The target is the endolytic peptidoglycan transglycosylase RlpA from Alphaproteobacteria.

Target sequence: MVSTVRHALFTLAVTAGLAASGLGATDAQARGAHAQSGVASWYGPGFQGRRTANGERFNTHAMTAAHRTLPFGTRVRVTNRTNGRSVVVRINDRGPFVGGRVIDLSNASARALGVSGTARVSLARL

Starting minibinder: MTEDEIRELAERAGISLEEARRFAAASAHVPVPGRNAPPGSPAWRRHERAMEDLKRLFPELFR

Computed backbone of the complex, before any changes:
Amino acid sequence: MVSTVRHALFTLAVTAGLAASGLGATDAQARGAHAQSGVASWYGPGFQGRRTANGERFNTHAMTAAHRTLPFGTRVRVTNRTNGRSVVVRINDRGPFVGGRVIDLSNASARALGVSGTARVSLARL
Amino acid sequence: MTEDEIRELAERAGISLEEARRFAAASAHVPVPGRNAPPGSPAWRRHERAMEDLKRLFPELFR
Repeated sequence: MVSTVRHALFTLAVTAGLAASGLGATDAQARGAHAQSGVASWYGPGFQGRRTANGERFNTHAMTAAHRTLPFGTRVRVTNRTNGRSVVVRINDRGPFVGGRVIDLSNASARALGVSGTARVSLARL
Repeated sequence: MTEDEIRELAERAGISLEEARRFAAASAHVPVPGRNAPPGSPAWRRHERAMEDLKRLFPELFR
């Protein structure tokens, strides 16, 4: 019976196609902050204890970041393009206001991402 | 800020394209303190004043 073998092959091909479509749908859902790329830096030590733009006290141990325009509370996956590491941060501040820089990370976020000075990153809104 | 980012900002925040462009322009000129600038230094005071102005001019973007 030849049709049984053909059904199995068709099912496998459809499954593979659905996996690729799943990746595409994920990208479409992140359109608002879609693959924004640029330079990441992190807060200097003098910012500890100051209030961020949303009114929170800055905490160097929290997984937070500054972004010029994303709503406060937005969760963003930040990927270091050099080492492939990713972290998820919550936007609680405005900035950076330096051309080419797209995000400033808390100290904890920068360490987890493997950033010691600056790094090229991509951002995906969750 | 790219033109696409400005359009997305305007749509998301419910403001005009013209106002979003004004925010992009104003934010580009905010003075940035050096990494180790002391709290309360002139660099920080300039930054803080610019941020207060930005919040006053574009309150929807600081919510």

Nothing was measured in a laboratory: every structure and outcome here was computed.

## Step 1: E8L+K55F

The takeaway for E8L+K55F was that predicted binding deteriorated sharply. Binder E8, in helix 1, had grazed target G32, and binder K55, in helix 3, had grazed target A53. With both charges replaced by hydrophobic groups, the binder could not be placed reliably. Neither change could be blamed alone, and the start remained the working design.

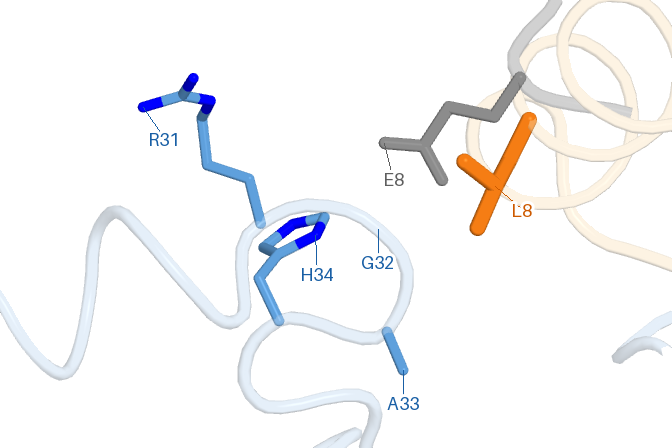
E8L overlaid on the earlier pose near target R31, G32, A33 and H34, with the old side chain gray, the new one orange and target residues blue. In every panel, a dashed line is a polar contact in that particular model; the discussion ignores those that don't recur across predictions.

## Step 2: R63I

For R63I, predicted binding went steeply downward. The binder's last residue had only brushed target F72, yet isoleucine there left no dependable binding arrangement. So faint a contact did not explain the loss, and arginine stayed.

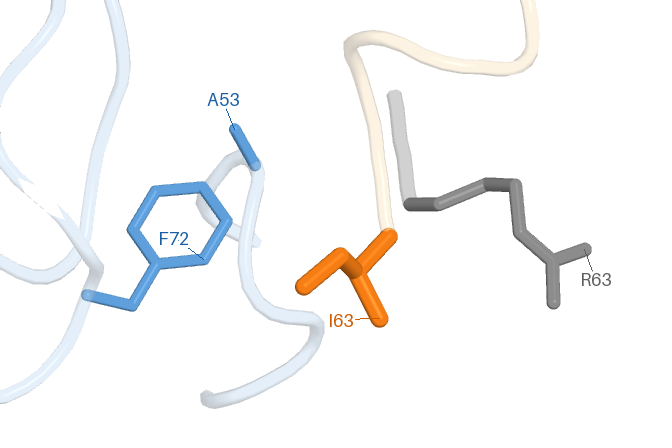
R63I beside target A53 and F72.

## Step 3: F23E

The F23E variant was predicted to bind less strongly than the working design and was dropped. Binder F23, in helix 2, had lightly touched target R68 and T69. Glutamate might seem a good partner for that arginine, but the binder's placement became uncertain, perhaps because the aromatic ring was needed.

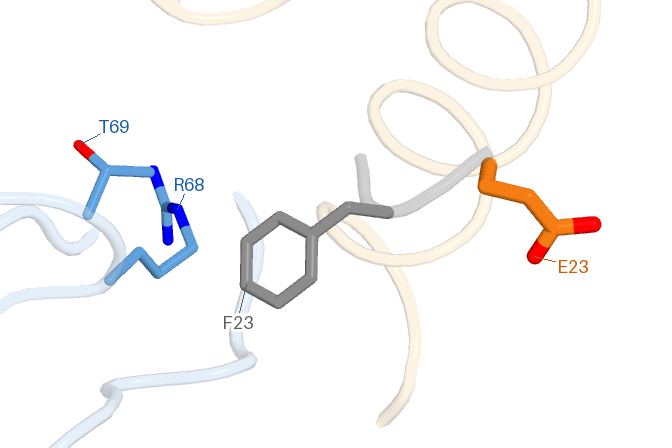
F23E overlaid on the earlier pose near target R68 and T69.

## Step 4: A28I+F62V

With A28I+F62V, modelled binding deteriorated greatly. Binder A28, in helix 2, had no consistent target partner, whereas F62, in the binder's tail, had rested against target A53 and R94. Valine may have been too short to replace the ring, though no reliable complex emerged and the changes were not separated. Both were discarded.

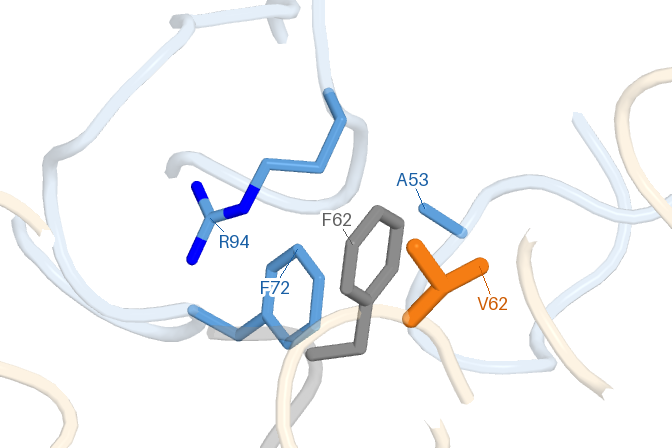
F62V beside target A53, F72 and R94.

## Step 5: E8S+L61V

For E8S+L61V, the direction of predicted binding was upward. Serine at binder position 8 gave up the faint touch on target G32. In the tail, V61 kept the hydrogen bond to target R94, which used the binder's backbone and so did not require leucine.

Elsewhere, binder E5 gained a salt bridge with target R68, and binder R35 settled against target W42. Binder M1 left target T69, binder V32 left target F97, and binder R12 now lay near target R94 instead of R125. The new salt bridge may have helped, but neither change could be credited alone. Both entered the working design.

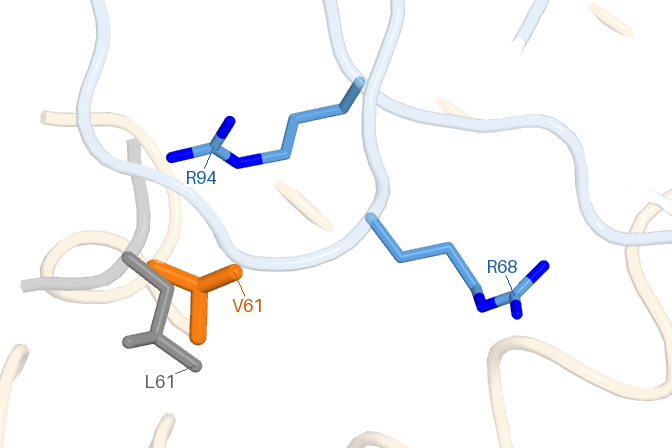
L61V beside target R68 and R94.

## Step 6: H47Y+K55W

The H47Y+K55W variant was expected to bind far less strongly than the working design and was set aside. In binder helix 3, H47 had skimmed target R50 and K55 had skimmed target A53; afterwards, no trustworthy placement was found. As in step 1, an aromatic residue at 55 accompanied a large loss, though again with a second change present.

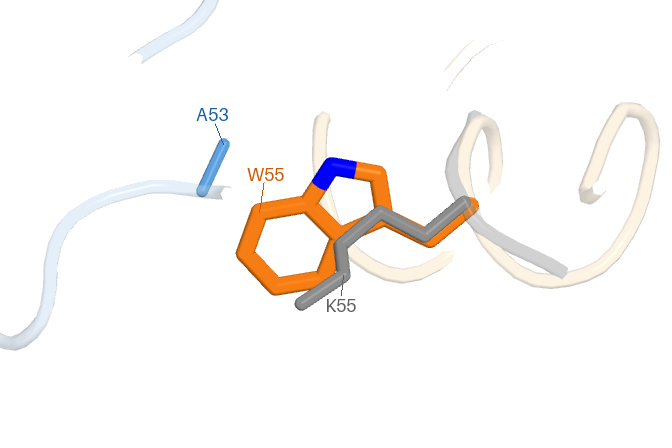
K55W overlaid on the earlier pose near target A53.

## Step 7: R12N

The takeaway for R12N was a large improvement in predicted binding. In binder helix 1, arginine had hydrogen-bonded to the backbone of target T69 and leaned on P71, but it also held a positive charge near target R94. Neutral asparagine kept both useful contacts, so relief of charge repulsion was the likely benefit.

The gain came even though binder W44 lost contact with target R50 and binder R63 lost backbone hydrogen bonds to target F72 and R94. R12N was carried forward.

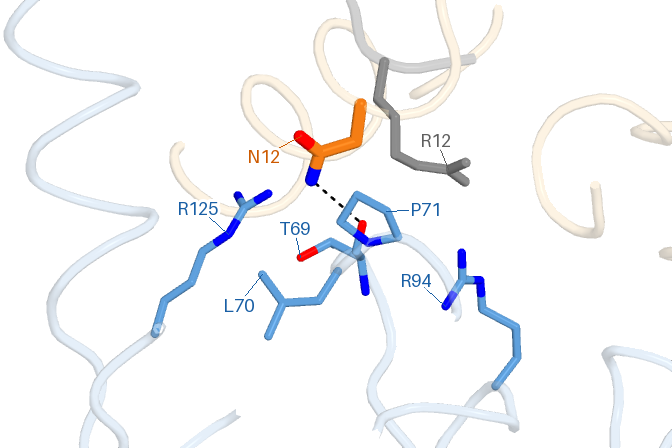
R12N among target T69, L70, P71, R94 and R125.

## Step 8: F23D

F23D sent computed binding sharply downward. In the working design, binder F23 now lay against target F97. Short, charged aspartate is a poor companion for an aromatic ring, which may explain why the variant had no convincing pose. Phenylalanine stayed.

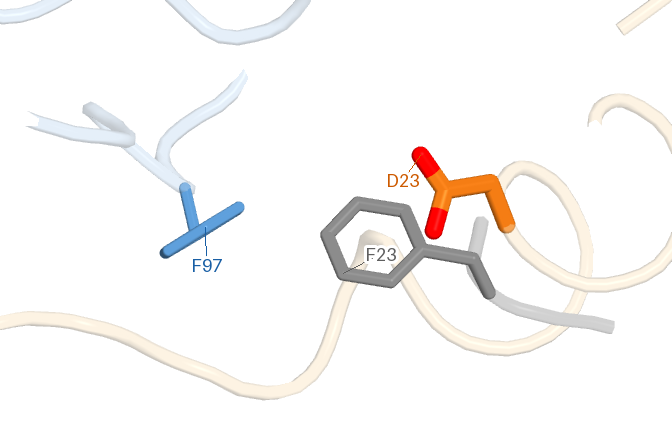
F23D overlaid on the earlier pose near target F97.

## Step 9: W44M

The W44M variant was predicted to bind more strongly than the working design. Methionine, in binder helix 3, covered target G46 and F47 as tryptophan had. The preceding binder loop also engaged: P33 met target F47, P39 met target P45, and A37 formed a backbone-to-backbone hydrogen bond with target G46. Binder K55 lost its contact with target A53.

A slimmer, more flexible side chain probably let the loop approach this target helix. W44M joined the working design.

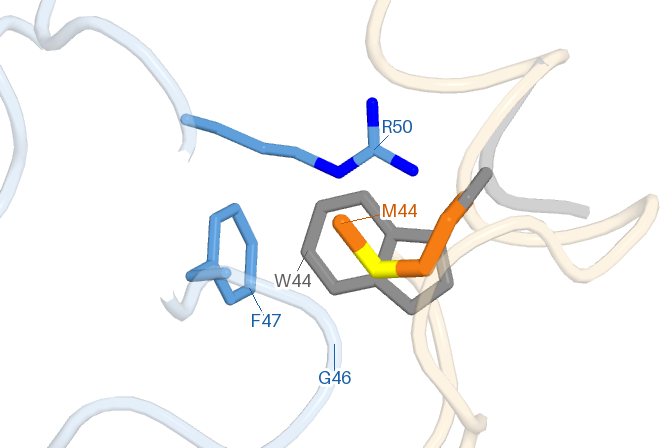
W44M beside target G46, F47 and R50.

## Step 10: S27P

With S27P, predicted binding deteriorated severely. Binder S27 had sat against target F97, and the variant could not be positioned with confidence. Proline lacks the backbone hydrogen that helices use for bonding, so it may have distorted helix 2. Serine was retained.

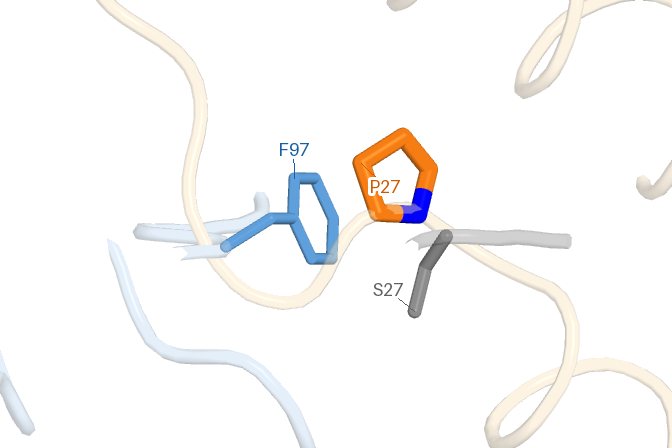
S27P overlaid on the earlier pose near target F97.

## Step 11: E3K+H47Y

For E3K+H47Y, modelled binding moved in neither direction. Binder position 3, in helix 1, had no lasting target contact either way, and tyrosine at 47 lay against target F47 as histidine had. Binder V32 and K55 regained contact with target F97 and A53, respectively, without evident benefit. The pair was not adopted, but its tolerance cast suspicion on K55W in step 6.

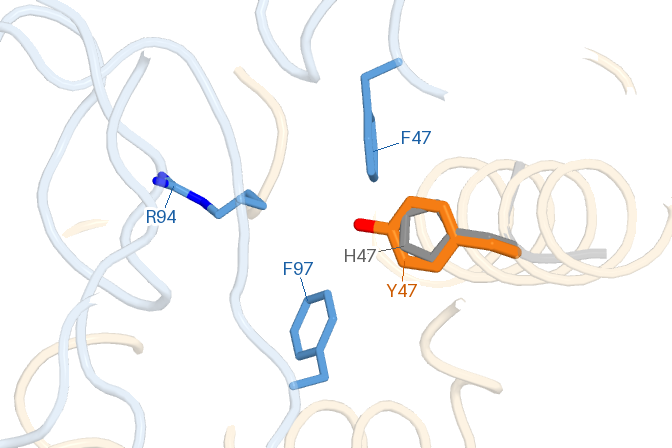
H47Y beside target F47, R94 and F97.

## Step 12: V61Y+R63W

The V61Y+R63W variant was computed to bind far less strongly than the working design. Binder Y61 kept its backbone bond to target R94, pressed against target R68 and R94, and hydrogen-bonded to the R68 backbone. Where binder R63 had only grazed target F72, W63 bonded to it backbone to backbone and rested on target P71.

The binder's pose shifted, however, suggesting that accommodating the bulkier tail cost more than the added contacts returned. The pair was rejected.

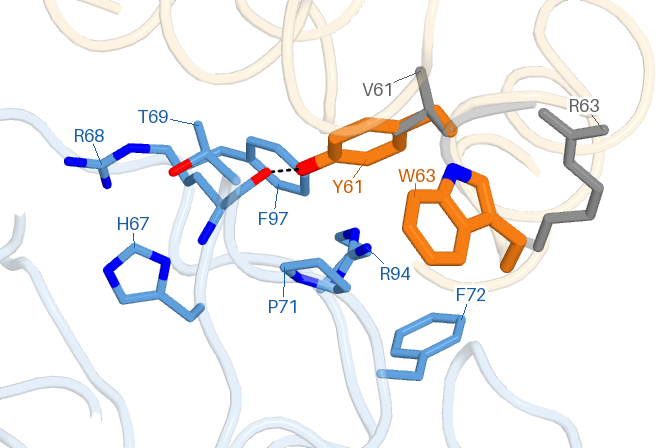
V61Y+R63W near target R68, P71, F72 and R94, with the old binder overlaid on the new pose.

## Step 13: E3N+D4S

The takeaway for E3N+D4S was that predicted binding held steady. Neither position, early in binder helix 1, engaged the target consistently before or after, so their negative charges seemed dispensable. The working design was unchanged.

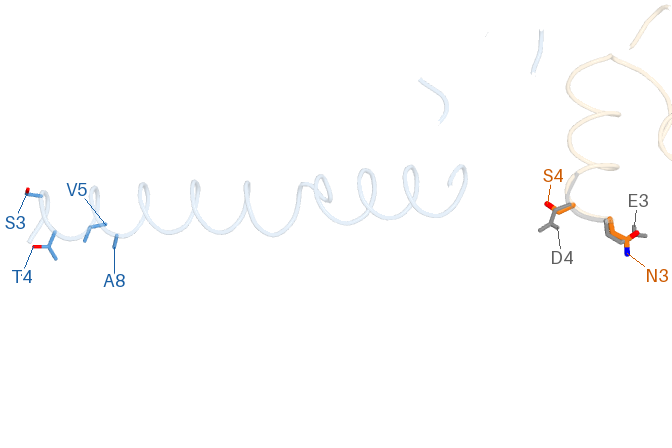
E3N+D4S with target S3, T4, V5 and A8.

## Step 14: F23L

For F23L, expected binding turned steeply downward, and the change was dropped. Replacing the binder ring that met target F97 left no credible pose. Since hydrophobic leucine fared poorly along with both acids, the position probably needed phenylalanine's size or flat shape, either for the interface or for the binder's own fold.

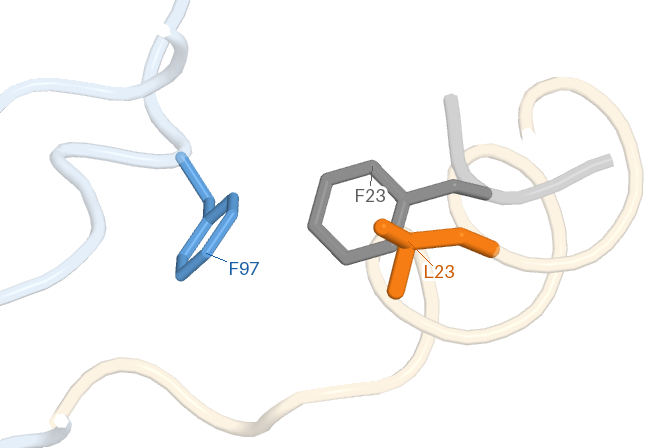
F23L beside target F97.

## Step 15: M1V

The M1V variant was predicted to bind much less strongly than the working design. The binder's first residue had lain against target R68, which valine scarcely reached. Methionine's length may have mattered, and a new hydrogen bond from binder R35 to the backbone of target G117 did not compensate. Methionine was kept.

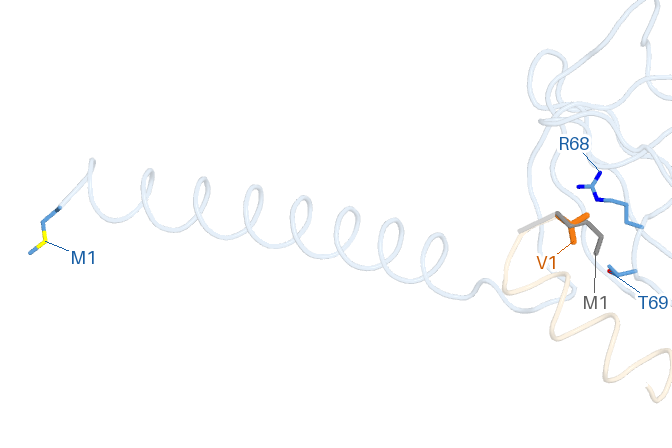
Binder M1V with target M1, R68 and T69.

## Step 16: D4E

With D4E, computed binding stayed about level. Aspartate in binder helix 1 had no regular target partner, and the longer glutamate, with the same charge, just brushed target A33. As in step 13, the position appeared peripheral, and the change was not kept.

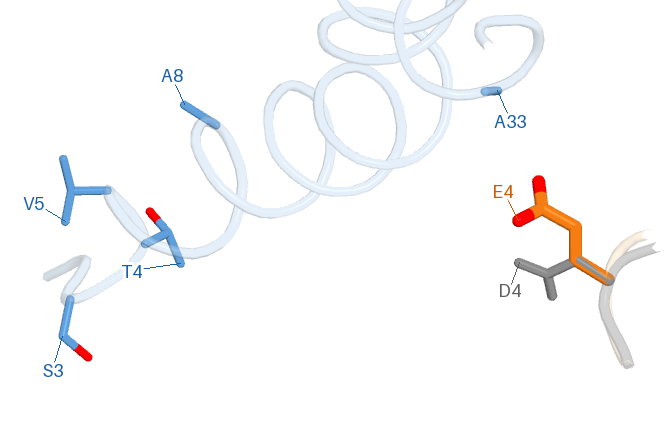
D4E with target S3, T4, V5, A8 and A33.

## Step 17: R35K

For R35K, predicted binding showed no clear movement. In the binder's central loop, lysine preserved the hydrogen bonds to target S41 and the W42 backbone but lost arginine's close fit against W42. Donating those bonds seemed to be the main job here. Arginine remained.

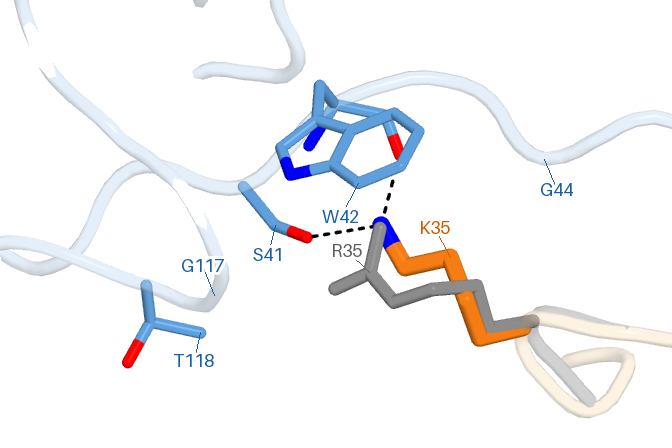
R35K among target S41, W42, G44, G117 and T118.

## The final design and what the target favored

The best design overall carried E8S+R12N+W44M+L61V and was predicted to bind far better than the start, with a confidently modelled interface.

Final sequence: MTEDEIRSLAENAGISLEEARRFAAASAHVPVPGRNAPPGSPAMRRHERAMEDLKRLFPEVFR

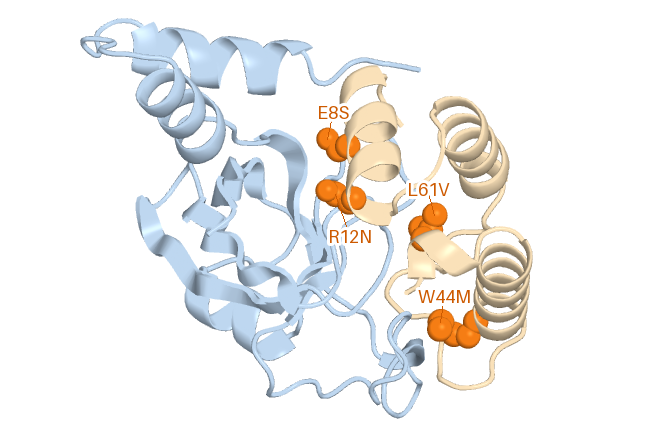
The whole final complex, with the target pale blue, the binder pale orange and side chains that differ from the start as orange spheres.

The predictions favored a largely hydrophobic cradle for target F97, built from binder F23, S27, V30, M51 and L54. Within it, position 23 appeared to need its aromatic ring. At the target's P45–F47 helix, they preferred methionine to tryptophan at binder 44, supported by the loop residues P33, A37 and P39 and by histidine or tyrosine at 47.

Around the target's arginines, the favored binder was neutral or acidic: E5 paired with target R68, E48 paired with target R50, and uncharged N12 bonded to the target T69 backbone. A long, positive hydrogen-bond donor suited binder 35, facing target S41 and W42. At the binder's ends, methionine at 1 reached target R68, while compact V61 and aromatic F62 met target R94.

The predictions argued against arginine at binder 12, acids or leucine at 23, proline at 27, valine at 1 and isoleucine at 63. Less certainly, because they were tried only in pairs, aromatic residues at 55, 61 and 63, isoleucine at 28, leucine at 8 and valine at 62 were also choices to avoid.